# Stepwise mutation of a minibinder against a gamma-glutamylcyclotransferase

The target is a gamma-glutamylcyclotransferase from unclassified Zobellviridae.

Target sequence: MHKLIAVYGSLREGLHNHCVLNGAEKVGNTIIKGWDMFSLGGFPYVLKGEGDVVIEVYKVDNSDTLEDLDCLEGYPTFYDRVDDLDTEFGKASMYFMHNHYTVGNPAVESGDWFDYTTNGGR

Starting binder sequence: SEEEEQEEENKRKAEYAISMLEKLLVKYKGSKKAKRIKRMLKEAKALAASGKFLQLIVEYLVFMHNLYQ

Folding the sequences together gives this model.
Amino acid sequence: MHKLIAVYGSLREGLHNHCVLNGAEKVGNTIIKGWDMFSLGGFPYVLKGEGDVVIEVYKVDNSDTLEDLDCLEGYPTFYDRVDDLDTEFGKASMYFMHNHYTVGNPAVESGDWFDYTTNGGR
Amino acid sequence: SEEEEQEEENKRKAEYAISMLEKLLVKYKGSKKAKRIKRMLKEAKALAASGKFLQLIVEYLVFMHNLYQ
């Protein structure tokens, strides 16, 4: 039994928390609609909105990995999780926030955290 | 009021963060991470004592997202 996990931030391939996925198989990249991305400095969050978000989707079949993801995100206390996100790869789970914790967090207008972190905060 | 409800929620989240740091300290006992967790826990307790719950939450989130580096 496996779960599809959609990631958009520090868990993406090449970014510093990717190892928490513990070698899970990458299924693909895609773009989802209806979410707005913001920066908390070294990592992002998304809220329900009208924007596009670039995601990577991973097949996670290890309960310890799922527990580690929940721990990283502080689910359900800090990030919440949608478990029925429609993607071209199937239904996926994705962590998100309901609100901002600090005023003036920069918007990541492209919805692409990898590009944002490699392109000087744009 | 809405502001009072948000502050109470922030306090509860800050207390959760402290409890999680205490659990992590046990989990990572004897590792290099233990020193970083202990430092964060000390700072979190000081922030909570000063009523700076929102700052505690943000610092906790930053800490957790850097723990695996």

All structures and effects on binding are computational predictions, not measurements.

## Step 1

The starting binder, the first template, receives Glu9 to Tyr, Leu61 to Met and Met64 to Asn. Glu9 makes no lasting contact; in helix 3, Leu61 lies against target Phe43, Phe78 and Tyr101, and Met64 against Cys71. The variant scores far below the template. Its placement is uncertain, but polar Asn64 may suit its site poorly.

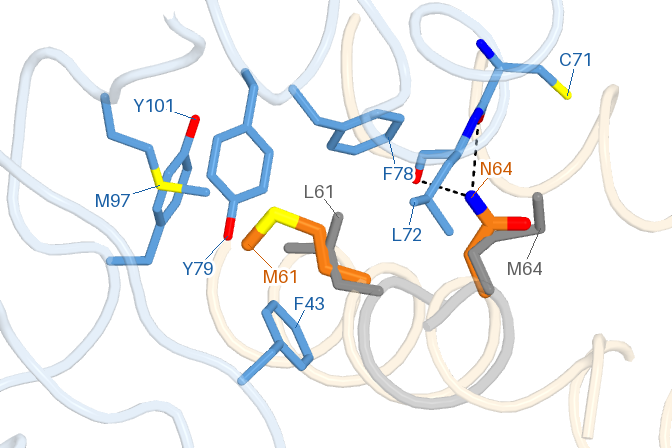
Leu61 to Met and Met64 to Asn near target Phe43, Cys71 and Phe78, with old side chains gray, new ones orange and target residues blue. Here and below, any dashes link polar atoms that lie close in one sampled model; the text goes by what most predictions agree on, which may be fewer bonds.

## Step 2

Helix 3 takes Leu61 to Met, Val62 to Ala and His65 to Lys. All three original residues touch target Phe43, and His65 hydrogen-bonds to target Glu73. The set is predicted to stabilize the complex and is carried forward. Met61 keeps leucine's aromatic partners and adds target Met97, while Lys65 meets target Tyr79 and forms a salt bridge with Glu73. Longer reach and charge pairing may both contribute.

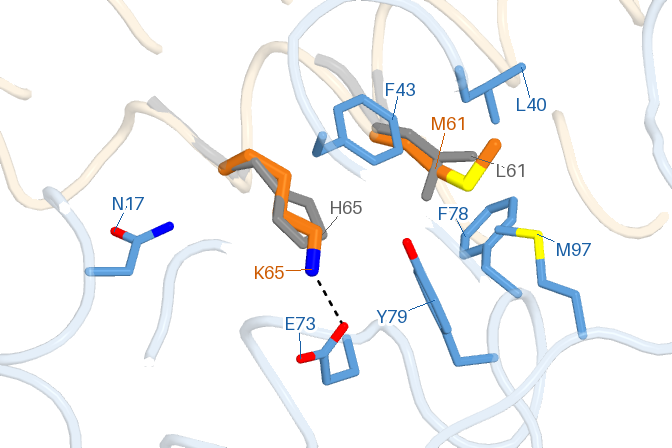
His65 to Lys and Leu61 to Met, with target Phe43, Glu73, Tyr79 and Met97.

## Step 3

Helix 1 receives Glu9 to Tyr, Lys11 to Arg and Tyr16 to Glu. Of the original residues, only Tyr16 steadily engages the target, at Thr77 and Phe78. The result falls far below the template. Tyr9 reaches target Tyr101, which loses its hydrogen bond to binder Lys13; Glu16 retains only Thr77, and Arg11 has no steady partner. Tyr9 may disturb the arrangement around Tyr101.

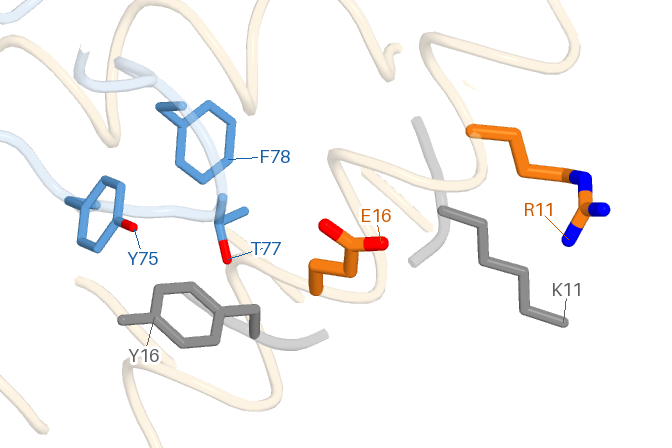
Tyr16 to Glu and Lys11 to Arg, with target Tyr75, Thr77 and Phe78.

## Step 4

The mutations are Lys27 to His, Met61 to Trp and Lys65 to Ile. Lys27 grazes target Asp68, Met61 sits among the target's aromatic rings, and Lys65 pairs with its Glu73. Strong destabilization is predicted, with no reliable binding mode. Tryptophan may be too bulky here, and isoleucine cannot form the salt bridge.

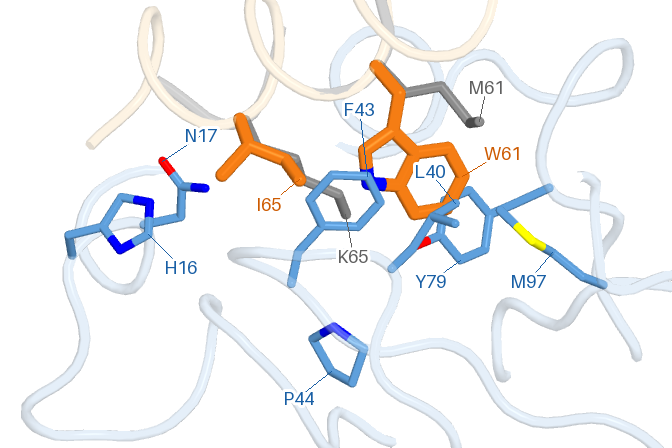
Met61 to Trp and Lys65 to Ile, laid onto the template's pose near target Asn17, Phe43 and Tyr79.

## Step 5

This step combines Lys27 to Arg, Val58 to Arg and Tyr68 to His. Lys27 and Val58 brush target Asp68 and Thr102, respectively, while Tyr68, in the binder's terminal loop, covers target Val20 and Leu72. The variant scores far below the template. Arg27 gains a salt bridge to Asp68, but Arg58 finds no partner and His68 trades Leu72 for target Cys19. Reduced hydrophobic cover may outweigh the new charge pair.

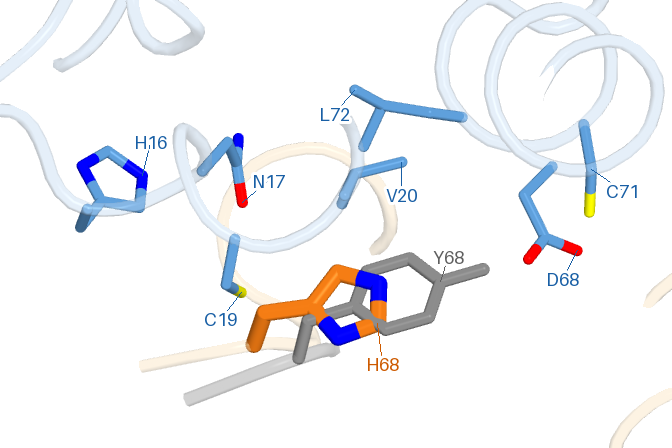
Tyr68 to His, with target Cys19, Val20 and Leu72.

## Step 6

Lys13 to Tyr accompanies Ala62 to Pro and Met64 to Arg. Lys13 hydrogen-bonds to target Tyr101, Ala62 skims target Phe43, and Met64 rests on target Cys71. These mutations are predicted to destabilize the complex greatly. No dependable structure emerges, although proline probably disrupts helix 3 and arginine brings charge to a site of nonpolar contact.

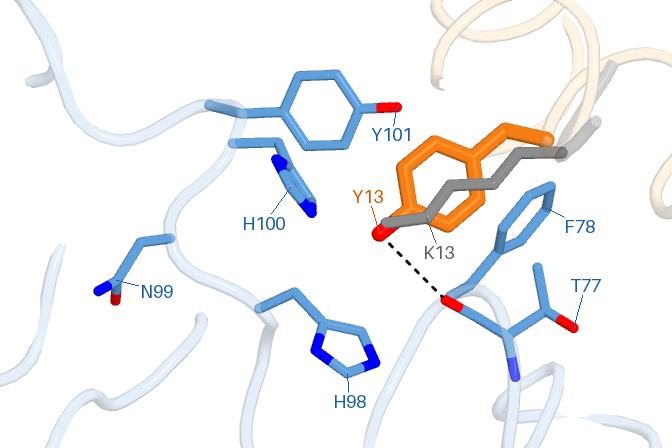
Lys13 to Tyr, with target Thr77, Phe78 and Tyr101.

## Step 7

Two tyrosines change, Tyr16 to Glu and Tyr68 to Phe. The first contacts target Thr77 and Phe78, the second Val20 and Leu72. The pair scores above the template and replaces it. Phe68 keeps both partners, Glu16 keeps Thr77, and binder Gln69 gains a hydrogen bond to the backbone of target His16. A ring without a hydroxyl may better suit the aliphatic patch. Glu16 also appears in step 3, so it is unlikely to explain that loss alone.

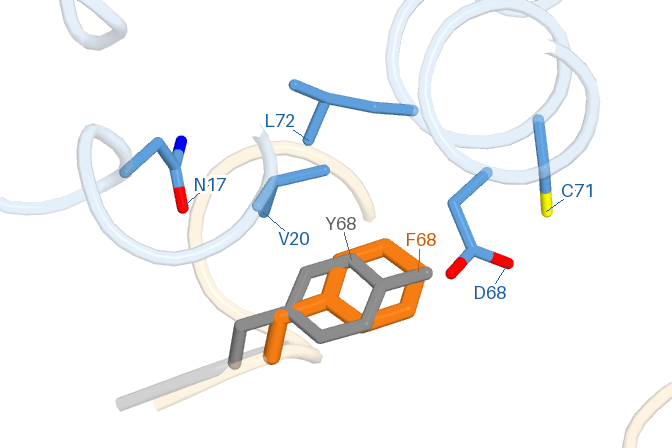
Tyr68 to Phe, with target Val20 and Leu72.

## Step 8

The template receives Lys13 to Glu, Ala62 to Leu and Lys65 to Asp. On the target, Lys13 engages Thr77 and Tyr101, Ala62 grazes Phe43, and Lys65 pairs with Glu73. A large destabilization is predicted. Leu62 rests against Phe43, and Asp65 hydrogen-bonds to target Ser10, His16 and Asn17, but the salt bridge is gone, as is the bond from position 13 to the Thr77 backbone. The charge reversals likely cost more than the new contacts return.

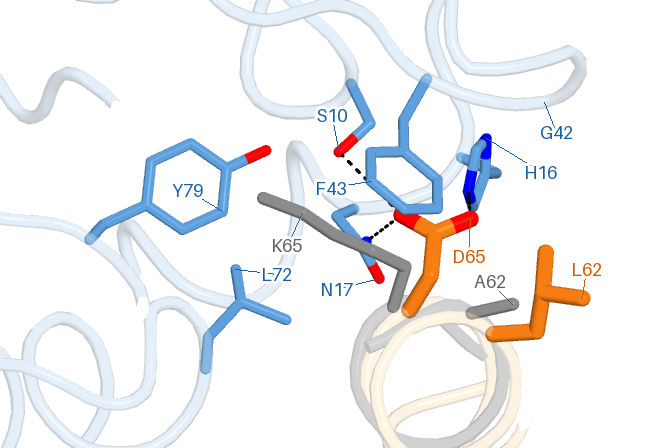
Lys65 to Asp and Ala62 to Leu, with target Ser10, His16, Asn17 and Phe43.

## Step 9

Glu16 to Gly, Ile57 to Gly and Met64 to Asp are made together. Glu16 touches target Thr77, Ile57 meets target Phe78 and Tyr101, and Met64 meets Cys71. This variant scores far below the template and cannot be placed with confidence. Removing two hydrophobic side chains plausibly weakens packing, and the glycines may loosen the helices.

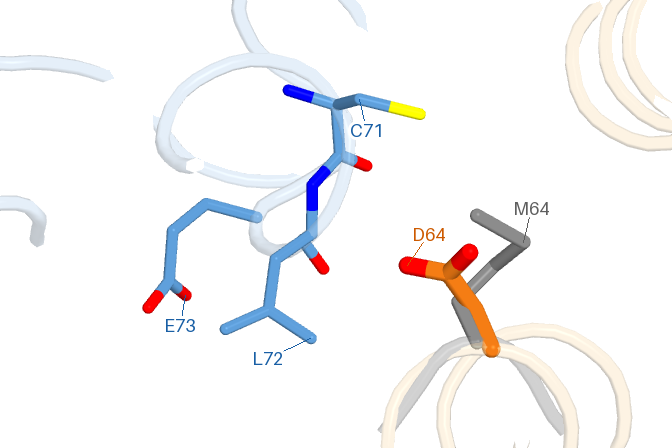
Met64 to Asp, with target Cys71, Leu72 and Glu73.

## Step 10

The mutations are Ala17 to Gln, Leu54 to Glu and Tyr60 to Val. Tyr60 and, faintly, Ala17 contact target Phe78, while Leu54 lies on target Tyr101 and Thr102. The set is predicted to destabilize the complex severely, and the binding geometry is unresolved. Crowding at position 17, charge at 54 or loss of the ring at 60 could each contribute.

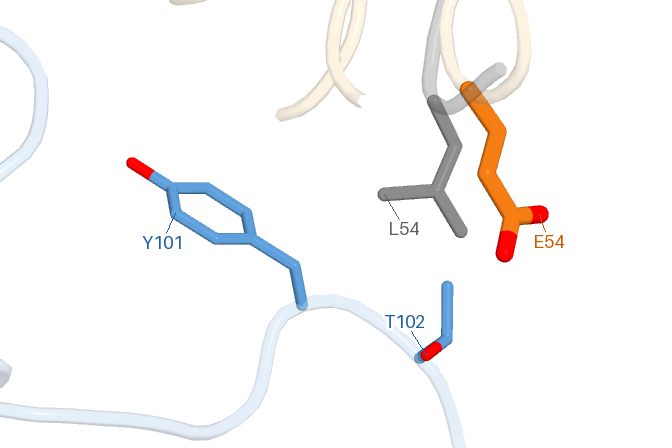
Leu54 to Glu, with target Tyr101 and Thr102.

## Step 11

Arg12 to Gln joins Glu16 to Lys and Met61 to Ser. Glu16 and, marginally, Arg12 touch target Thr77; Met61 spans target Phe43, Phe78, Met97 and Tyr101. The design scores far below the template. Its contacts cannot be assigned, but serine is probably too short and polar for the aromatic cluster.

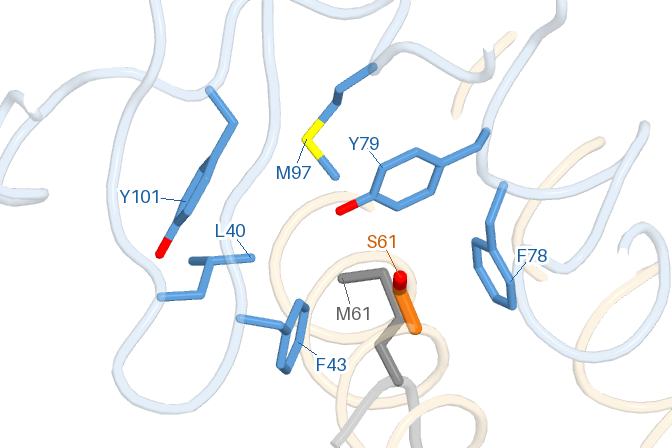
Met61 to Ser, with target Phe43, Phe78, Met97 and Tyr101.

## Step 12

This step introduces Glu4 to Ala, Ala17 to Gly and Tyr60 to His. Glu4 has no steady partner, while Ala17 brushes target Phe78 and Tyr60 leans on it. Predicted to stabilize the complex, all three enter the template. Their own contacts are unchanged, but binder Met20 now settles against target Gly74, Thr77 and Phe78. The smaller residues at 17 and 60 may make room for it.

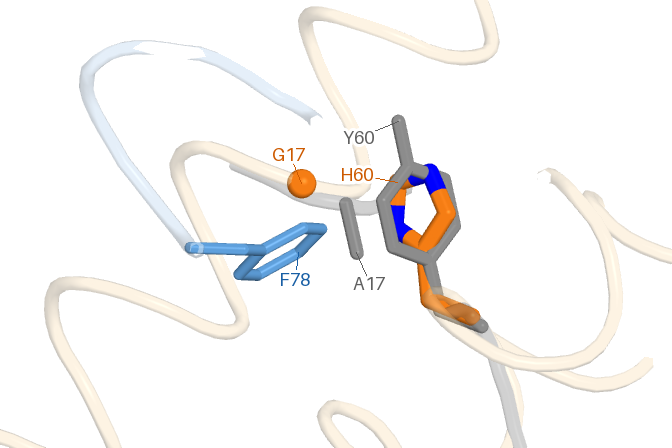
Tyr60 to His and Ala17 to Gly, with target Phe78.

## Step 13

The binder's C-terminal end takes Lys65 to Trp, Phe68 to Leu and Gln69 to Met. On the target, Lys65 pairs with Glu73, Phe68 covers Val20 and Leu72, and Gln69 hydrogen-bonds to His16 and Asn17. The variant lands far below the template, without a trustworthy pose. Losing the salt bridge and the glutamine's hydrogen bonds is a plausible cause.

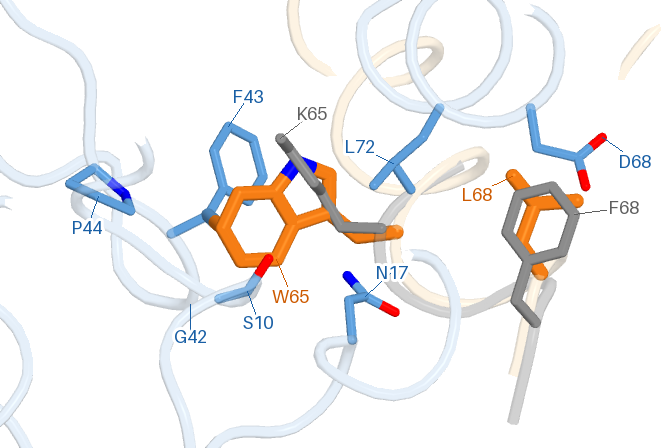
Lys65 to Trp and Phe68 to Leu, with target Asn17, Phe43 and Leu72.

## Step 14

Helix 3 receives Leu54 to Ala, Val58 to Ala and Met64 to Val. Leu54 and, lightly, Val58 contact target Tyr101 and Thr102; Met64 contacts target Cys71 and Leu72. The combination scores below the template. Neither alanine holds a contact, and Val64 only just reaches its partners. The shorter side chains apparently give up packing that gains along helix 1 do not replace.

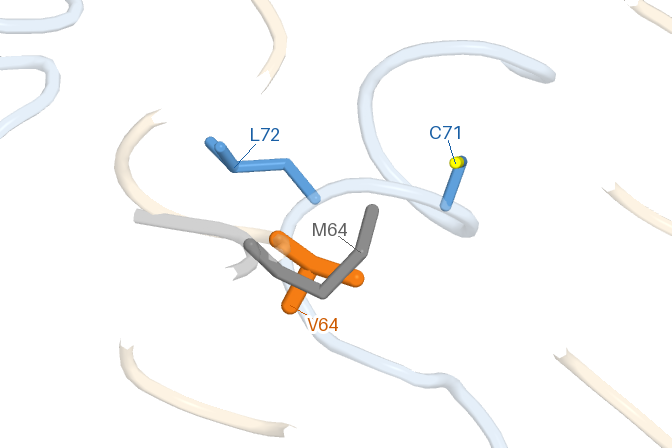
Met64 to Val, with target Cys71 and Leu72.

## Step 15

Glu16 to Thr is combined with Met61 to Gly and Ala62 to Trp. Glu16 hydrogen-bonds to target Thr77, Met61 fills the target's aromatic cluster, and Ala62 skims its Phe43. The prediction is a large destabilization, with no well-defined complex. Glycine presumably leaves a gap that the neighboring tryptophan cannot fill.

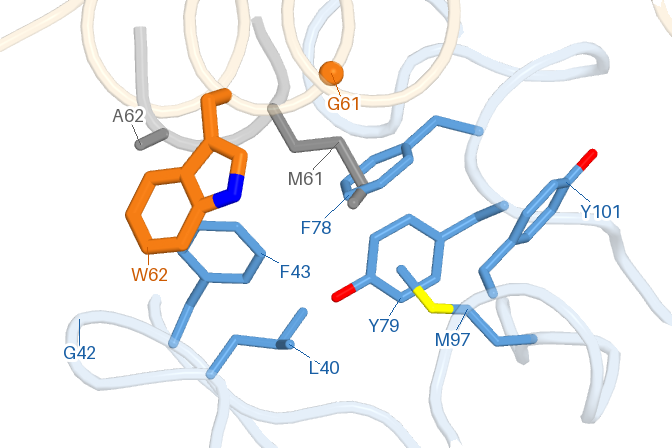
Met61 to Gly and Ala62 to Trp, with target Phe43, Phe78 and Tyr101.

## Step 16

The mutations are His60 to Asn, Asn66 to Ser and Gln69 to Asn. His60 rests on target Phe78, Asn66 grazes target His16, and Gln69 bonds to His16 and Asn17. The variant scores below the template. Asn60 retains Phe78, but Ser66 and Asn69 both lose His16, perhaps through shorter reach. The hydrogen bond from binder Lys13 to target Tyr101 and the salt bridge from binder Lys27 to target Asp68 also disappear.

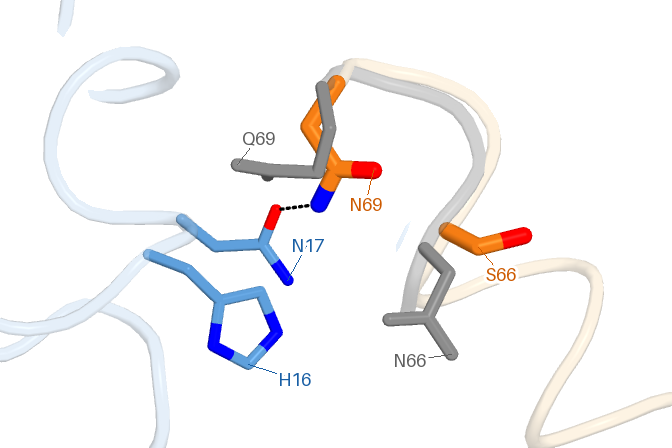
Gln69 to Asn and Asn66 to Ser, with target His16 and Asn17.

## Final design and target preferences

The best design is the template from step 12, which also carries the mutations of steps 2 and 7 and scores far above the starting binder.

Final sequence: SEEAEQEEENKRKAEEGISMLEKLLVKYKGSKKAKRIKRMLKEAKALAASGKFLQLIVEHMAFMKNLFQ

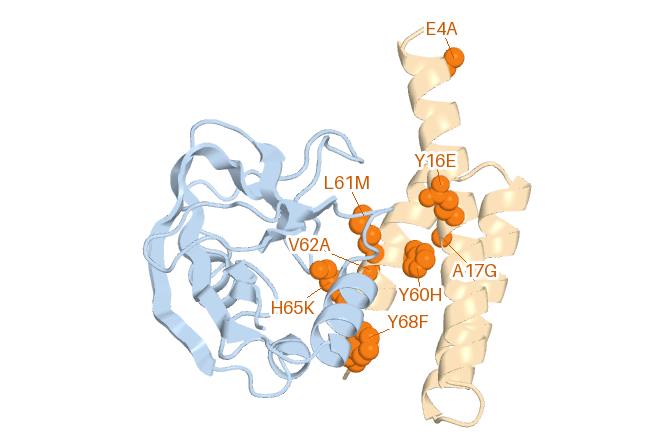
The final complex, with the target pale blue, the binder pale orange and side chains that differ from the start as orange spheres.

The predictions favor a largely hydrophobic face on binder helix 3. Flexible Met61 fits among target Phe43, Phe78, Tyr79, Met97 and Tyr101, supported by Leu54, Ile57 and His60, while binder Met64 and Phe68 together cover target Val20, Cys71 and Leu72. Binder Met20 adds packing on Phe78, possibly helped by smaller neighbors.

Around this core, they favor long polar side chains on the binder: Lys65 and Lys27 for target Glu73 and Asp68, Lys13 for Thr77 and Tyr101, Glu16 for Thr77, and Gln69 for His16 and Asn17.

Because every step changes several residues, individual preferences remain inferences. The predictions disfavor combinations that put very small or bulky residues at binder position 61, remove the positive charge at 65, replace Leu54, Ile57 or Met64 with shorter or polar residues, or place proline in helix 3.